# A nanobody against the nucleoid-associated protein DN745_01945

The site on DN745_01945, a nucleoid-associated protein from *Bradymonas sediminis*, mixes hydrophobic side chains with acids and amides across its helices and loops. A binder has to cover the nonpolar surface without depriving the neighboring polar groups of partners. All structures and binding outcomes here are predictions, with no affinity measurement behind them.

Target sequence: MKGGFNNIVRQAQQMQSKIGKVQEEMADKKIEASTGGGVVTAVVTGDQKLVEIKISPDVVDPNDVEVLEEMILGAVNQAMKLAGDMMNEEVEKITGGMSIPGLF

Starting nanobody: EVQLVESGGGLVRAGGSLRLSCAASLRTFFYGKYGMGWFRQDPGKEREFVAAINWDGGRTSYPDSVKGRFTISKDNARNAVYLQMNNLKPEDTAVYYCAVIQVFERTGVPLFYWGQGTQVTVSS

Computed backbone of the complex, before any changes:
């Protein structure tokens, strides 16, 4: 098919500089999420790099590490989801959408 | 910063086979879907699609010109993709480029990152 995939590549390349700038801007943003009413907080960048975990000493119990592990996982996963949603939202403002036939 | 390392090009007689390899330095893309593929280019022409693979589901795509002769595959551990090219024809002669394809989930918009290219020459 002469124009389909090559056309998509051309369109994507024209937008790639604008999308790259959005990714750079998002890398400077911090997004956080908490579990346990604030006792565990995870902080990620907009490009989904984990940069901080804050843990209240009140939740640290050497005899029950599993609860802390669950709180950390929950906070990190939620922060990553929020950052991902924000990134996709910003890219959506630049483009109305595209489709690669039969592949994605 | 995605870096691609391509290998496996060369000179081969018509009817022969070659295997191209490409490894990517970074695979993480959490905003959607990840894939890799191969394109080829004659001097003075646009790059044309040859093969691609969706990383998570393993779905592949080929144009009719190479379907049945070329097979793309992946190695998750090496973050690498391979192109097995069989029954090569003189018209397959081109520079072959590896690509990383990162596709945003909500919009389907792809980002393409390209390798340096490897020459494939098929003599009659």
């Amino acid at each position: 098919m002469k124009g389909g995939f090559n056309n998509i590549v051309r369109q994507a390349q024209q937008m790639q500089s604008k999308i790259g700038k959005v990714q750079e801007e998002m890398a400077d943003k911090k997004i956080e999420a908490s579990t346990g009413g604030g006792v565990v907080t995870a902080v990620v960048t907009g490009d989904q790099k984990l940069v901080e975990i804050k843990i209240s000493p009140d939740v640290v119990d050497p005899n029950d590490v599993e609860v802390l592990e669950e709180m950390i996982l929950g906070a990190v996963n939620q922060a990553m989801k929020l950052a991902g949603d924000m990134m996709n939202e910003e890219v959506e403002k630049i483009t109305g959408g595209m489709s690669i036939p039969g592949l994605f | 910063e995605v870096q691609l390392v391509e290998s496996g090009g060369g000179l081969v007689r018509a009817g022969g086979s070659l295997r191209l390899s490409c490894a990517a330095s970074l695979r993480t893309f959490f905003y959607g879907k990840y894939g890799m593929g191969w394109f080829r280019q004659d001097p003075g022409k646009e790059r044309e699609f040859v093969a691609a693979i969706n990383w998570d589901g393993g779905r592949t795509s080929y144009p009719d010109s190479v379907k049945g002769r070329f097979t793309i595959s992946k190695d998750n551990a090496r973050n690498a993709v391979y192109l097995q090219m069989n029954n090569l024809k003189p018209e397959d002669t081109a520079v072959y480029y590896c690509a990383v394809i990162q596709v945003f989930e909500r919009t389907g918009v792809p980002l393409f990152y390209w390798g340096q290219g490897t020459q494939v020459t098929v003599s009659s």

Numbering is sequential along each chain, not by an antibody scheme. All mutations are in the nanobody, and each trial is made from, and compared with, the running best.

## CDR1 and the charged edge of CDR3

Trial 1 puts leucine in place of Gly32 and lysine in place of Arg106, and computed binding goes up. Lysine keeps the contacts with target Asn88 and moves the salt bridge from Glu92 to Asp85, near the target's like-charged Lys81. Leu32 has no stable contact, although neighboring Tyr31 changes hydrogen-bond partners. Neither mutation can be credited alone, and both are carried forward.

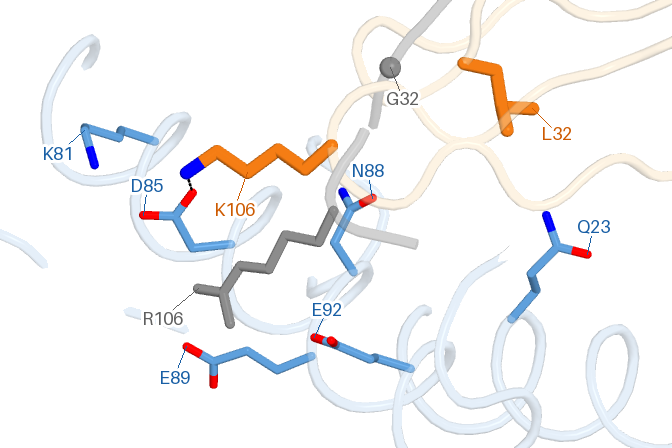
Lysine in place of Arg106 and leucine in place of Gly32, with old side chains gray, new ones orange, and target residues including Asp85, Asn88 and Glu92 blue. Here and below, any dashes link polar atoms that lie close in one sampled model; the text counts only contacts that most of the models share.

In trial 2, methionine in place of Phe29 and threonine in place of Phe30 are predicted to strengthen binding. Packing at position 29 shifts from target Asp47 to Gln48. Where Phe30 only grazes Gln48, threonine hydrogen-bonds to it through both backbone and side chain, and binder Arg27 gains a salt bridge to Asp47. Better polar pairing with this loop may explain the gain. Both mutations are kept.

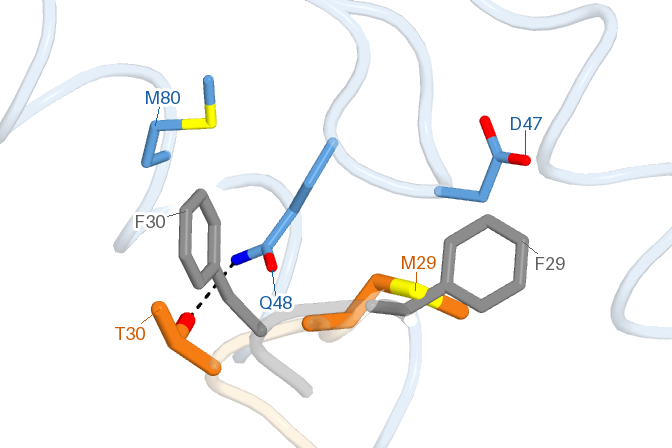
Threonine in place of Phe30 and methionine in place of Phe29, with target Asp47, Gln48 and Met80.

Trial 3 combines arginine in place of Tyr34, aspartate in place of Met36 and arginine in place of Lys106; predicted affinity is essentially unchanged. Lys106, by now paired with target Glu92, gives way to an arginine that also hydrogen-bonds to the Asp85 backbone. Binder Asn54 loses its hydrogen bond to target Leu103, perhaps offsetting this. Arg34 and Asp36 make no lasting contact, and the running best stands.

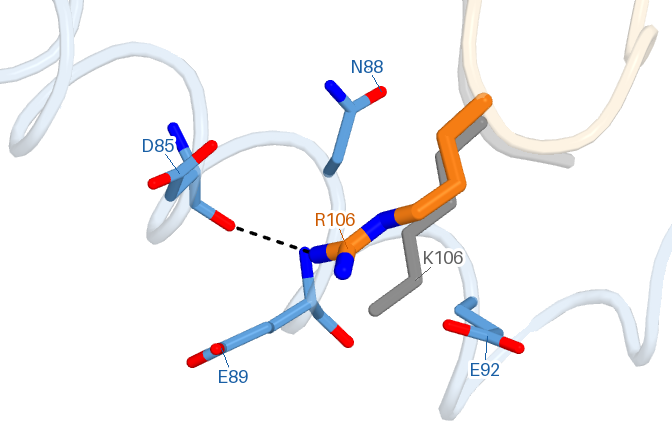
Arginine in place of Lys106, with target Asp85, Asn88 and Glu92.

With aspartate in place of Met36, glutamate in place of Asp56 and arginine in place of Lys106, trial 4 is predicted to bind better. Arginine's broad guanidinium group bridges to both target Asp85 and Glu92, where lysine reaches only Glu92. This is a plausible cause, but positions 36 and 56 could contribute despite lacking stable contacts. All three mutations enter the running best.

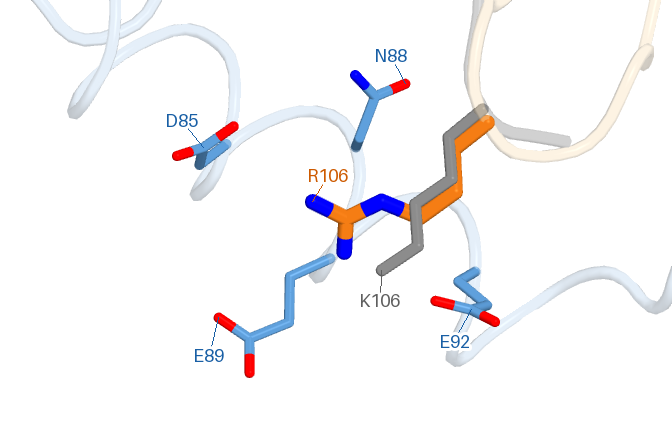
Arginine in place of Lys106, beside target Asp85, Asn88, Glu89 and Glu92.

## The target's Asp47 loop and adjoining helices

Trial 5 introduces tryptophan in place of Tyr31 and glycine in place of both Ser61 and Leu111. Predicted affinity falls sharply. In the running best, Tyr31 lies against target Asp47, Gln48, Gly84 and Met87, Leu111 covers Gln16 and Ile19, and Ser61 is peripheral. The variant cannot be placed reliably, so crowding at 31 and lost packing at 111 remain conjectures.

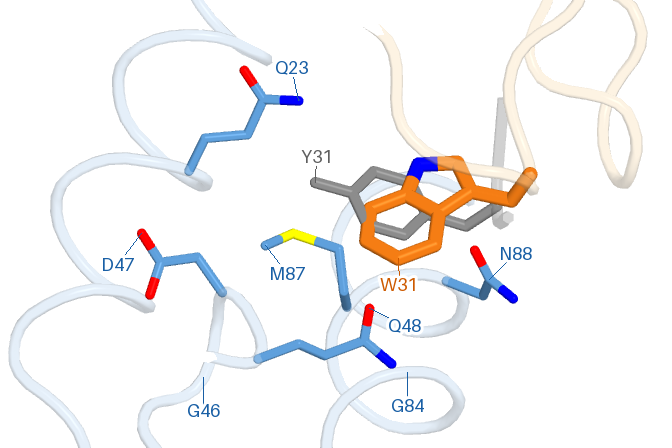
Tryptophan in place of Tyr31, with target Asp47, Gln48, Gly84 and Met87.

Leucine in place of Arg27, phenylalanine in place of Ile101 and tryptophan in place of Tyr113 send computed binding far down in trial 6. Leucine cannot reproduce arginine's salt bridge to target Asp47 or its hydrogen bonds to that loop's backbone. Ile101 normally meets target Phe104, while Tyr113 is marginal. No dependable structure emerges to separate these effects.

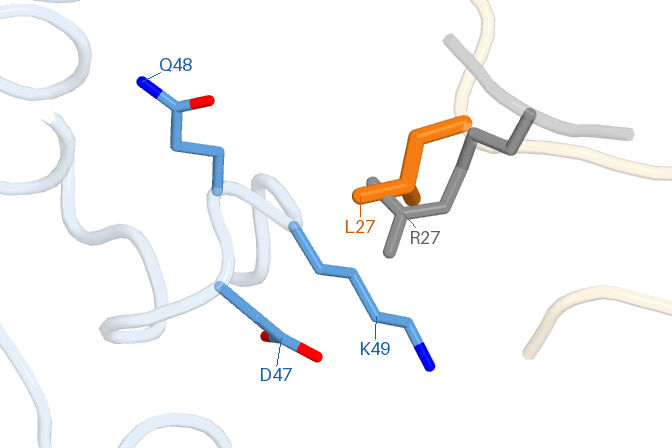
Leucine in place of Arg27, with target Asp47, Gln48 and Lys49.

Trial 7, with phenylalanine in place of Thr30 and serine in place of Arg59, is predicted to bind much worse. Phenylalanine keeps the backbone hydrogen bond to target Gln48 but replaces the hydroxyl's bond with packing. Position 59 only brushes target Leu103 either way. Together with trial 2, this suggests that the threonine hydroxyl matters, though neither trial isolates it.

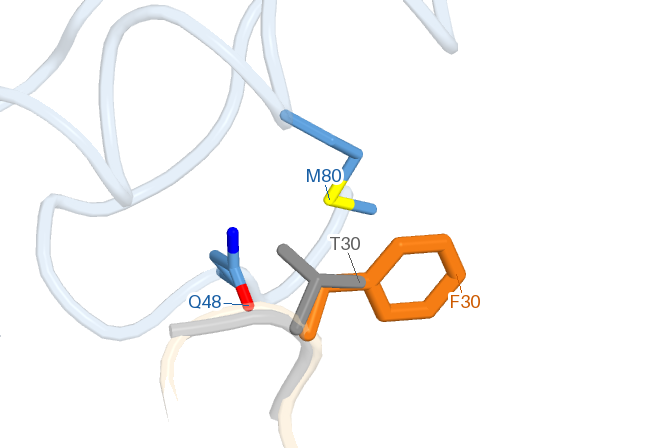
Phenylalanine in place of Thr30, with target Gln48 and Met80.

## Around the target's C-terminal tail

In trial 8, lysine in place of Ile53, histidine in place of Asn54 and lysine in place of Arg106 are predicted to weaken binding. His54 still rests against target Phe104 but lacks asparagine's hydrogen bond to the Leu103 backbone, and position 53 loses its faint contact with Leu103. Lys106 retains the salt bridge to target Glu92 but not to Asp85. Either polar loss could contribute.

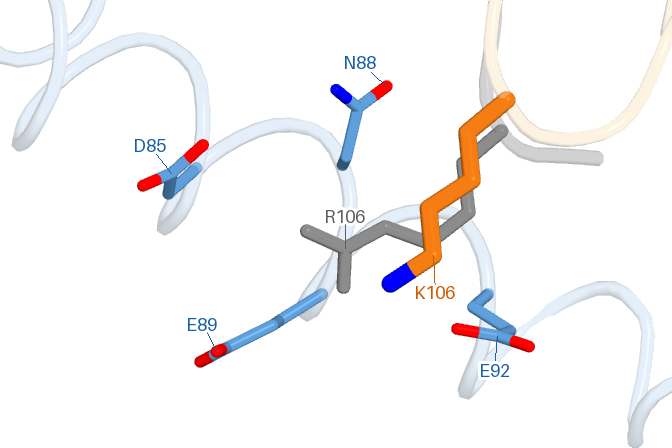
Lysine in place of Arg106, with target Asp85, Asn88 and Glu92.

Trial 9 puts arginine in place of Leu32 and alanine in place of Gly35, and predicted affinity falls steeply. Leu32 has no stable target contact, and Gly35 only skims target Phe104. These contacts do not explain the result, and the variant's binding mode is uncertain.

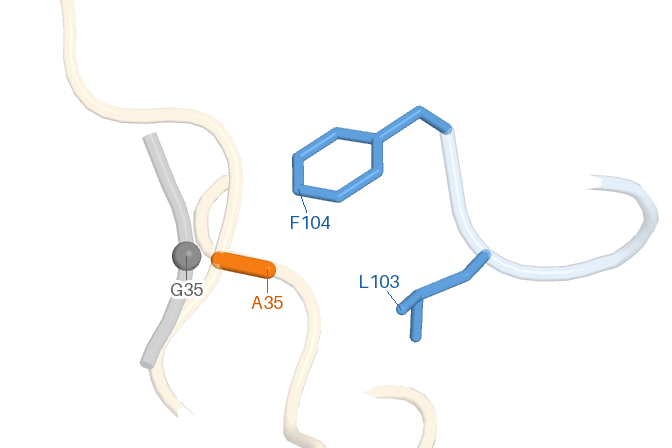
Alanine in place of Gly35, overlaid on the earlier design's pose, with target Leu103 and Phe104.

With tryptophan in place of both Thr60 and Pro110, computed binding goes down heavily in trial 10. Thr60 scarcely reaches the target, but Pro110 nestles among target Ala12, Met98 and Ile100. An indole may be too large there, and proline's restraint on the loop is lost, although no reliable complex supports either explanation.

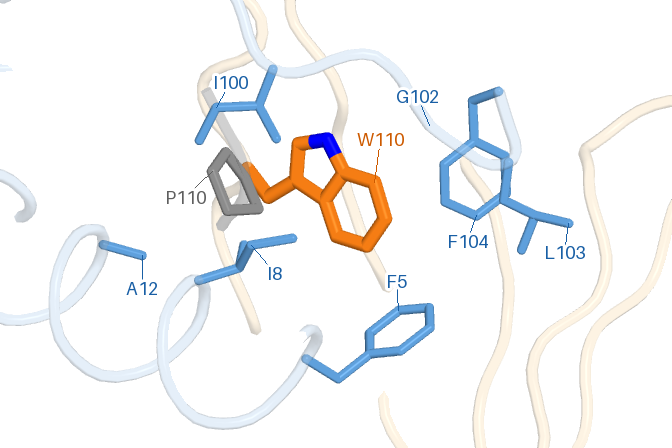
Tryptophan in place of Pro110, with target Phe5, Ile8, Ala12 and Ile100.

Trial 11 installs proline in place of Arg59, Ser61 and Phe104 and is predicted to bind far worse. The first two make only glancing contact with the tail, whereas binder Phe104 covers target Ile19, Gln23 and Val91. The variant's placement is unresolved; losing the aromatic ring and constraining the backbone are both possible causes.

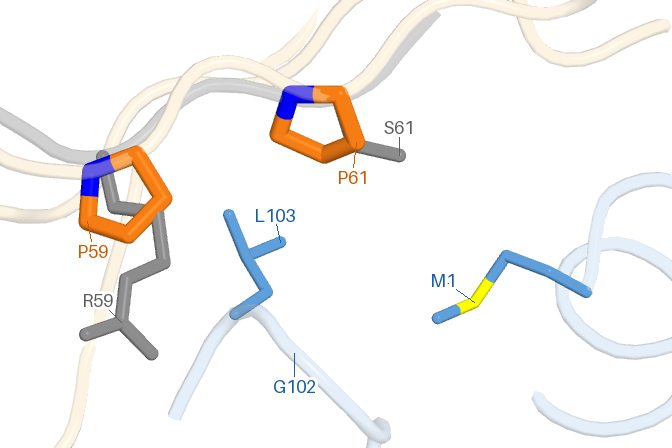
Proline in place of Ser61 and Arg59, overlaid on the earlier design's pose, with target Met1, Gly102 and Leu103.

In trial 12, isoleucine in place of Tyr34 and arginine in place of Asn54 are predicted to weaken binding greatly. Position 34 stays marginal. Arg54 keeps contact with target Phe104 but, like histidine, loses the hydrogen bond to Leu103, and binder Phe112 leaves target Phe5. Asparagine's short amide may be particularly suited to the tail's backbone.

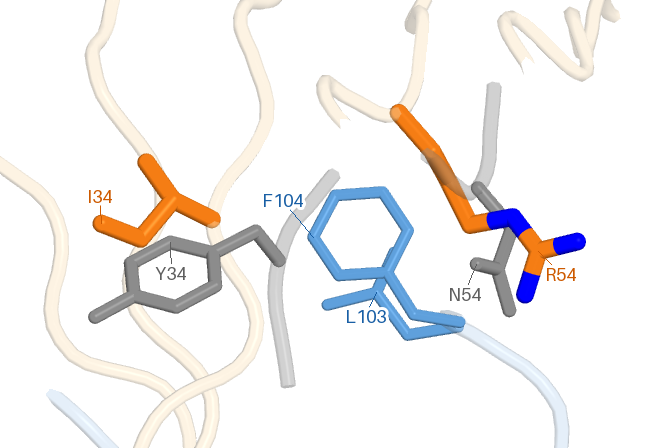
Arginine in place of Asn54 and isoleucine in place of Tyr34, with target Leu103 and Phe104.

## Tyr31 and the hydrophobic face of CDR3

Trial 13 carries phenylalanine in place of Tyr31, serine in place of Gly35 and threonine in place of Val103; computed binding goes down. Phe31 keeps most of tyrosine's packing but loses target Asp47. Positions 35 and 103 both lose touch with target Phe104, possibly because hydroxyl groups suit its nonpolar ring poorly.

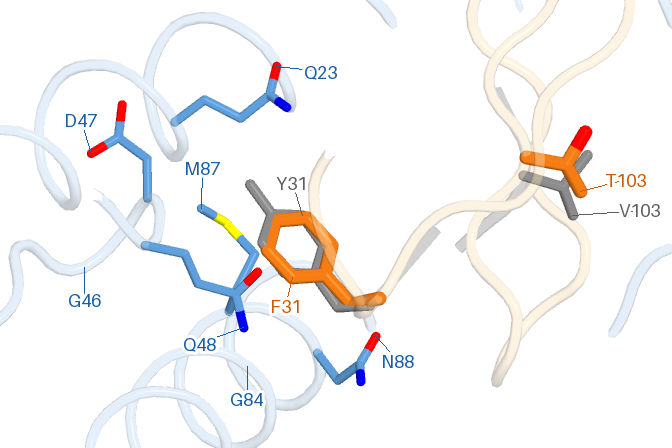
Phenylalanine in place of Tyr31 and threonine in place of Val103, with target Asp47, Gln48, Gly84 and Met87.

Tyrosine in place of Lys33, methionine in place of Val109 and tyrosine in place of Leu111 make predicted affinity fall sharply in trial 14. On the target, Lys33 ordinarily contacts Phe104, Val109 meets Thr95 and Met98, and Leu111 meets Gln16 and Ile19. Each replacement is bulkier, so crowding is plausible, but the modelled complex is too uncertain to show it.

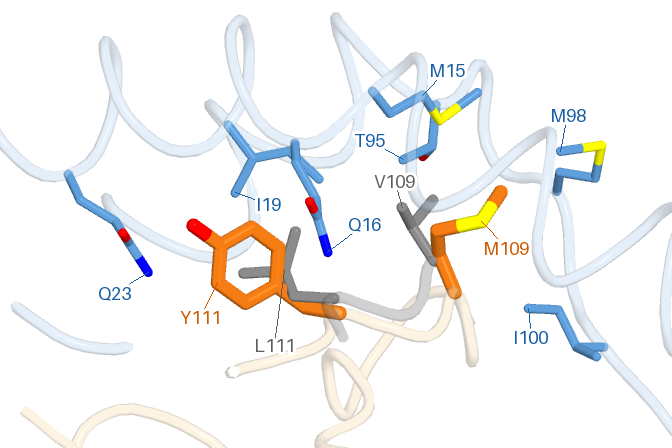
Methionine in place of Val109 and tyrosine in place of Leu111, with target Gln16, Ile19, Thr95 and Met98.

Trial 15 has valine in place of Ile53, leucine in place of Ile101 and tryptophan in place of Val103, and is predicted to bind much worse. Ile101 and Val103 both press against target Phe104 in the running best, with Ile53 at the fringe. The variant finds no convincing orientation. Since all the replacements are hydrophobic, shape probably matters as well as polarity.

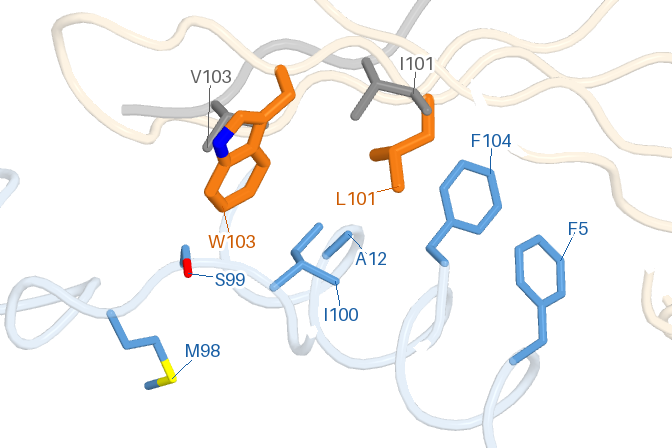
Leucine in place of Ile101 and tryptophan in place of Val103, with target Phe5, Ile100 and Phe104.

In trial 16, tryptophan in place of Tyr31 and proline in place of Gly35 are predicted to weaken binding severely. As in trial 5, tryptophan may overfill tyrosine's site by target Gly84 and Met87, while proline may distort the nanobody near target Phe104. Without a trustworthy structure, neither idea can be checked.

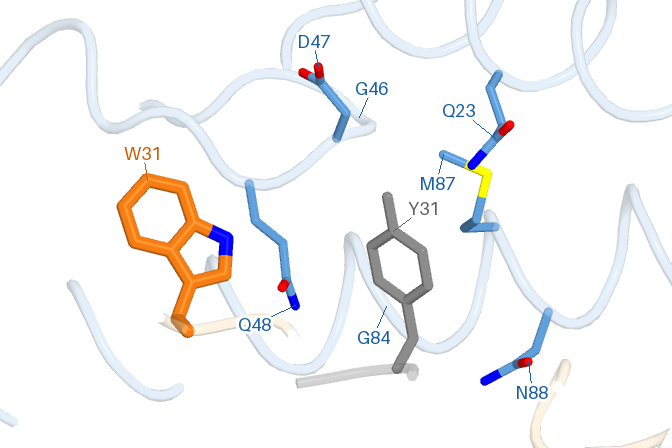
Tryptophan in place of Tyr31, overlaid on the earlier design's pose, with target Asp47, Gln48, Gly84 and Met87.

Trial 17 pairs phenylalanine in place of Tyr31 with lysine in place of Gly108, and computed binding goes down steeply. This time Phe31 keeps target Asp47 but loses Gly84, while position 108 stays at the tail's edge. Elsewhere, binder Arg27 and Asn54 lose hydrogen bonds to target Gln48 and Leu103, respectively, and binder Val109 parts from Met98. These scattered losses suggest a shift in how the loops sit.

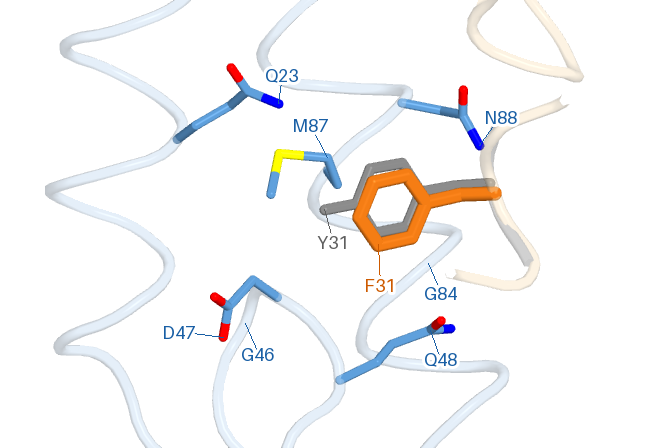
Phenylalanine in place of Tyr31, with target Asp47, Gln48, Gly84 and Met87.

With asparagine in place of Tyr31 and phenylalanine in place of Leu111, predicted affinity falls in trial 18. Asn31 hydrogen-bonds to the target's Gly84 backbone but gives up packing against Asp47, Gln48 and Met87. Phe111 retains leucine's contacts and adds target Gly20, while binder Ile101 loses target Phe104. The new contacts apparently do not make up for the lost packing.

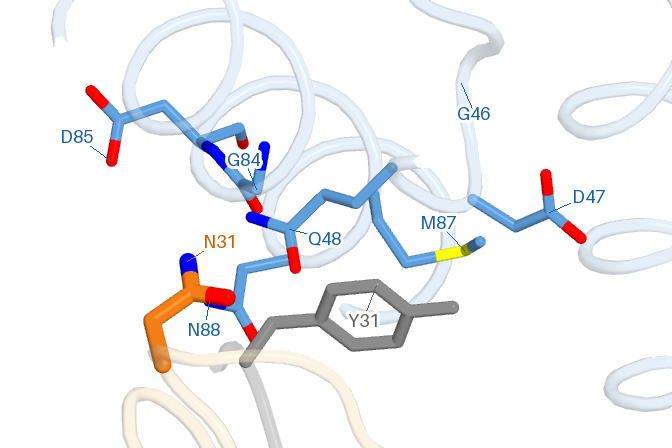
Asparagine in place of Tyr31, with target Asp47, Gln48, Gly84 and Met87.

## The whole interface

The best design overall comes from trial 4 and is predicted to bind far better than the start. It carries Met29, Thr30, Leu32, Asp36 and Glu56, with arginine restored at 106.

Final nanobody: EVQLVESGGGLVRAGGSLRLSCAASLRTMTYLKYGDGWFRQDPGKEREFVAAINWEGGRTSYPDSVKGRFTISKDNARNAVYLQMNNLKPEDTAVYYCAVIQVFERTGVPLFYWGQGTQVTVSS

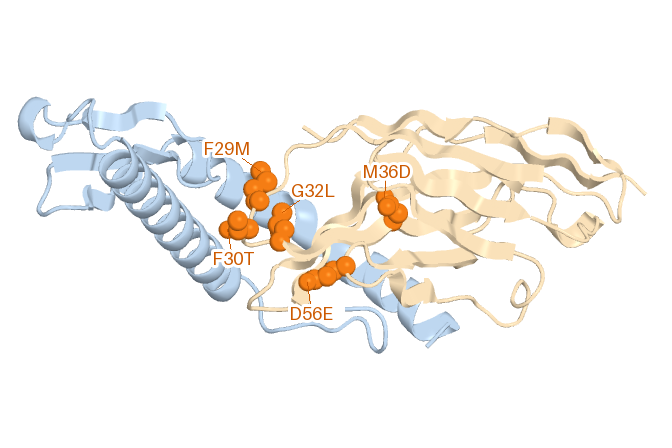
The final complex, with the target pale blue, the binder pale orange and side chains that differ from the start as orange spheres.

The predictions favor polar partners at the edges of this site: binder Arg27 and Thr30 for target Asp47 and Gln48, Asn54 for the target's Leu103 backbone, and a positive side chain at 106, where arginine can reach both target Asp85 and Glu92.

Between these, they favor closely fitted packing. Tyr31 spans the target's loop and helix, aliphatic Ile101 and Val103 meet target Phe104, and compact Val109 and Pro110 meet target Met98. Binder Phe104 and Leu111 cover target Ile19, while binder aromatics Phe39, Phe49, Phe112 and Trp114, never varied here, cover the target's Phe5 and Val9 patch.

The predictions disfavor replacing Tyr31, adding bulk to the packed face of CDR3, replacing Gly35, and removing hydrogen-bonding groups at 27, 30 or 54. Because every trial combines mutations, each of these preferences remains an inference.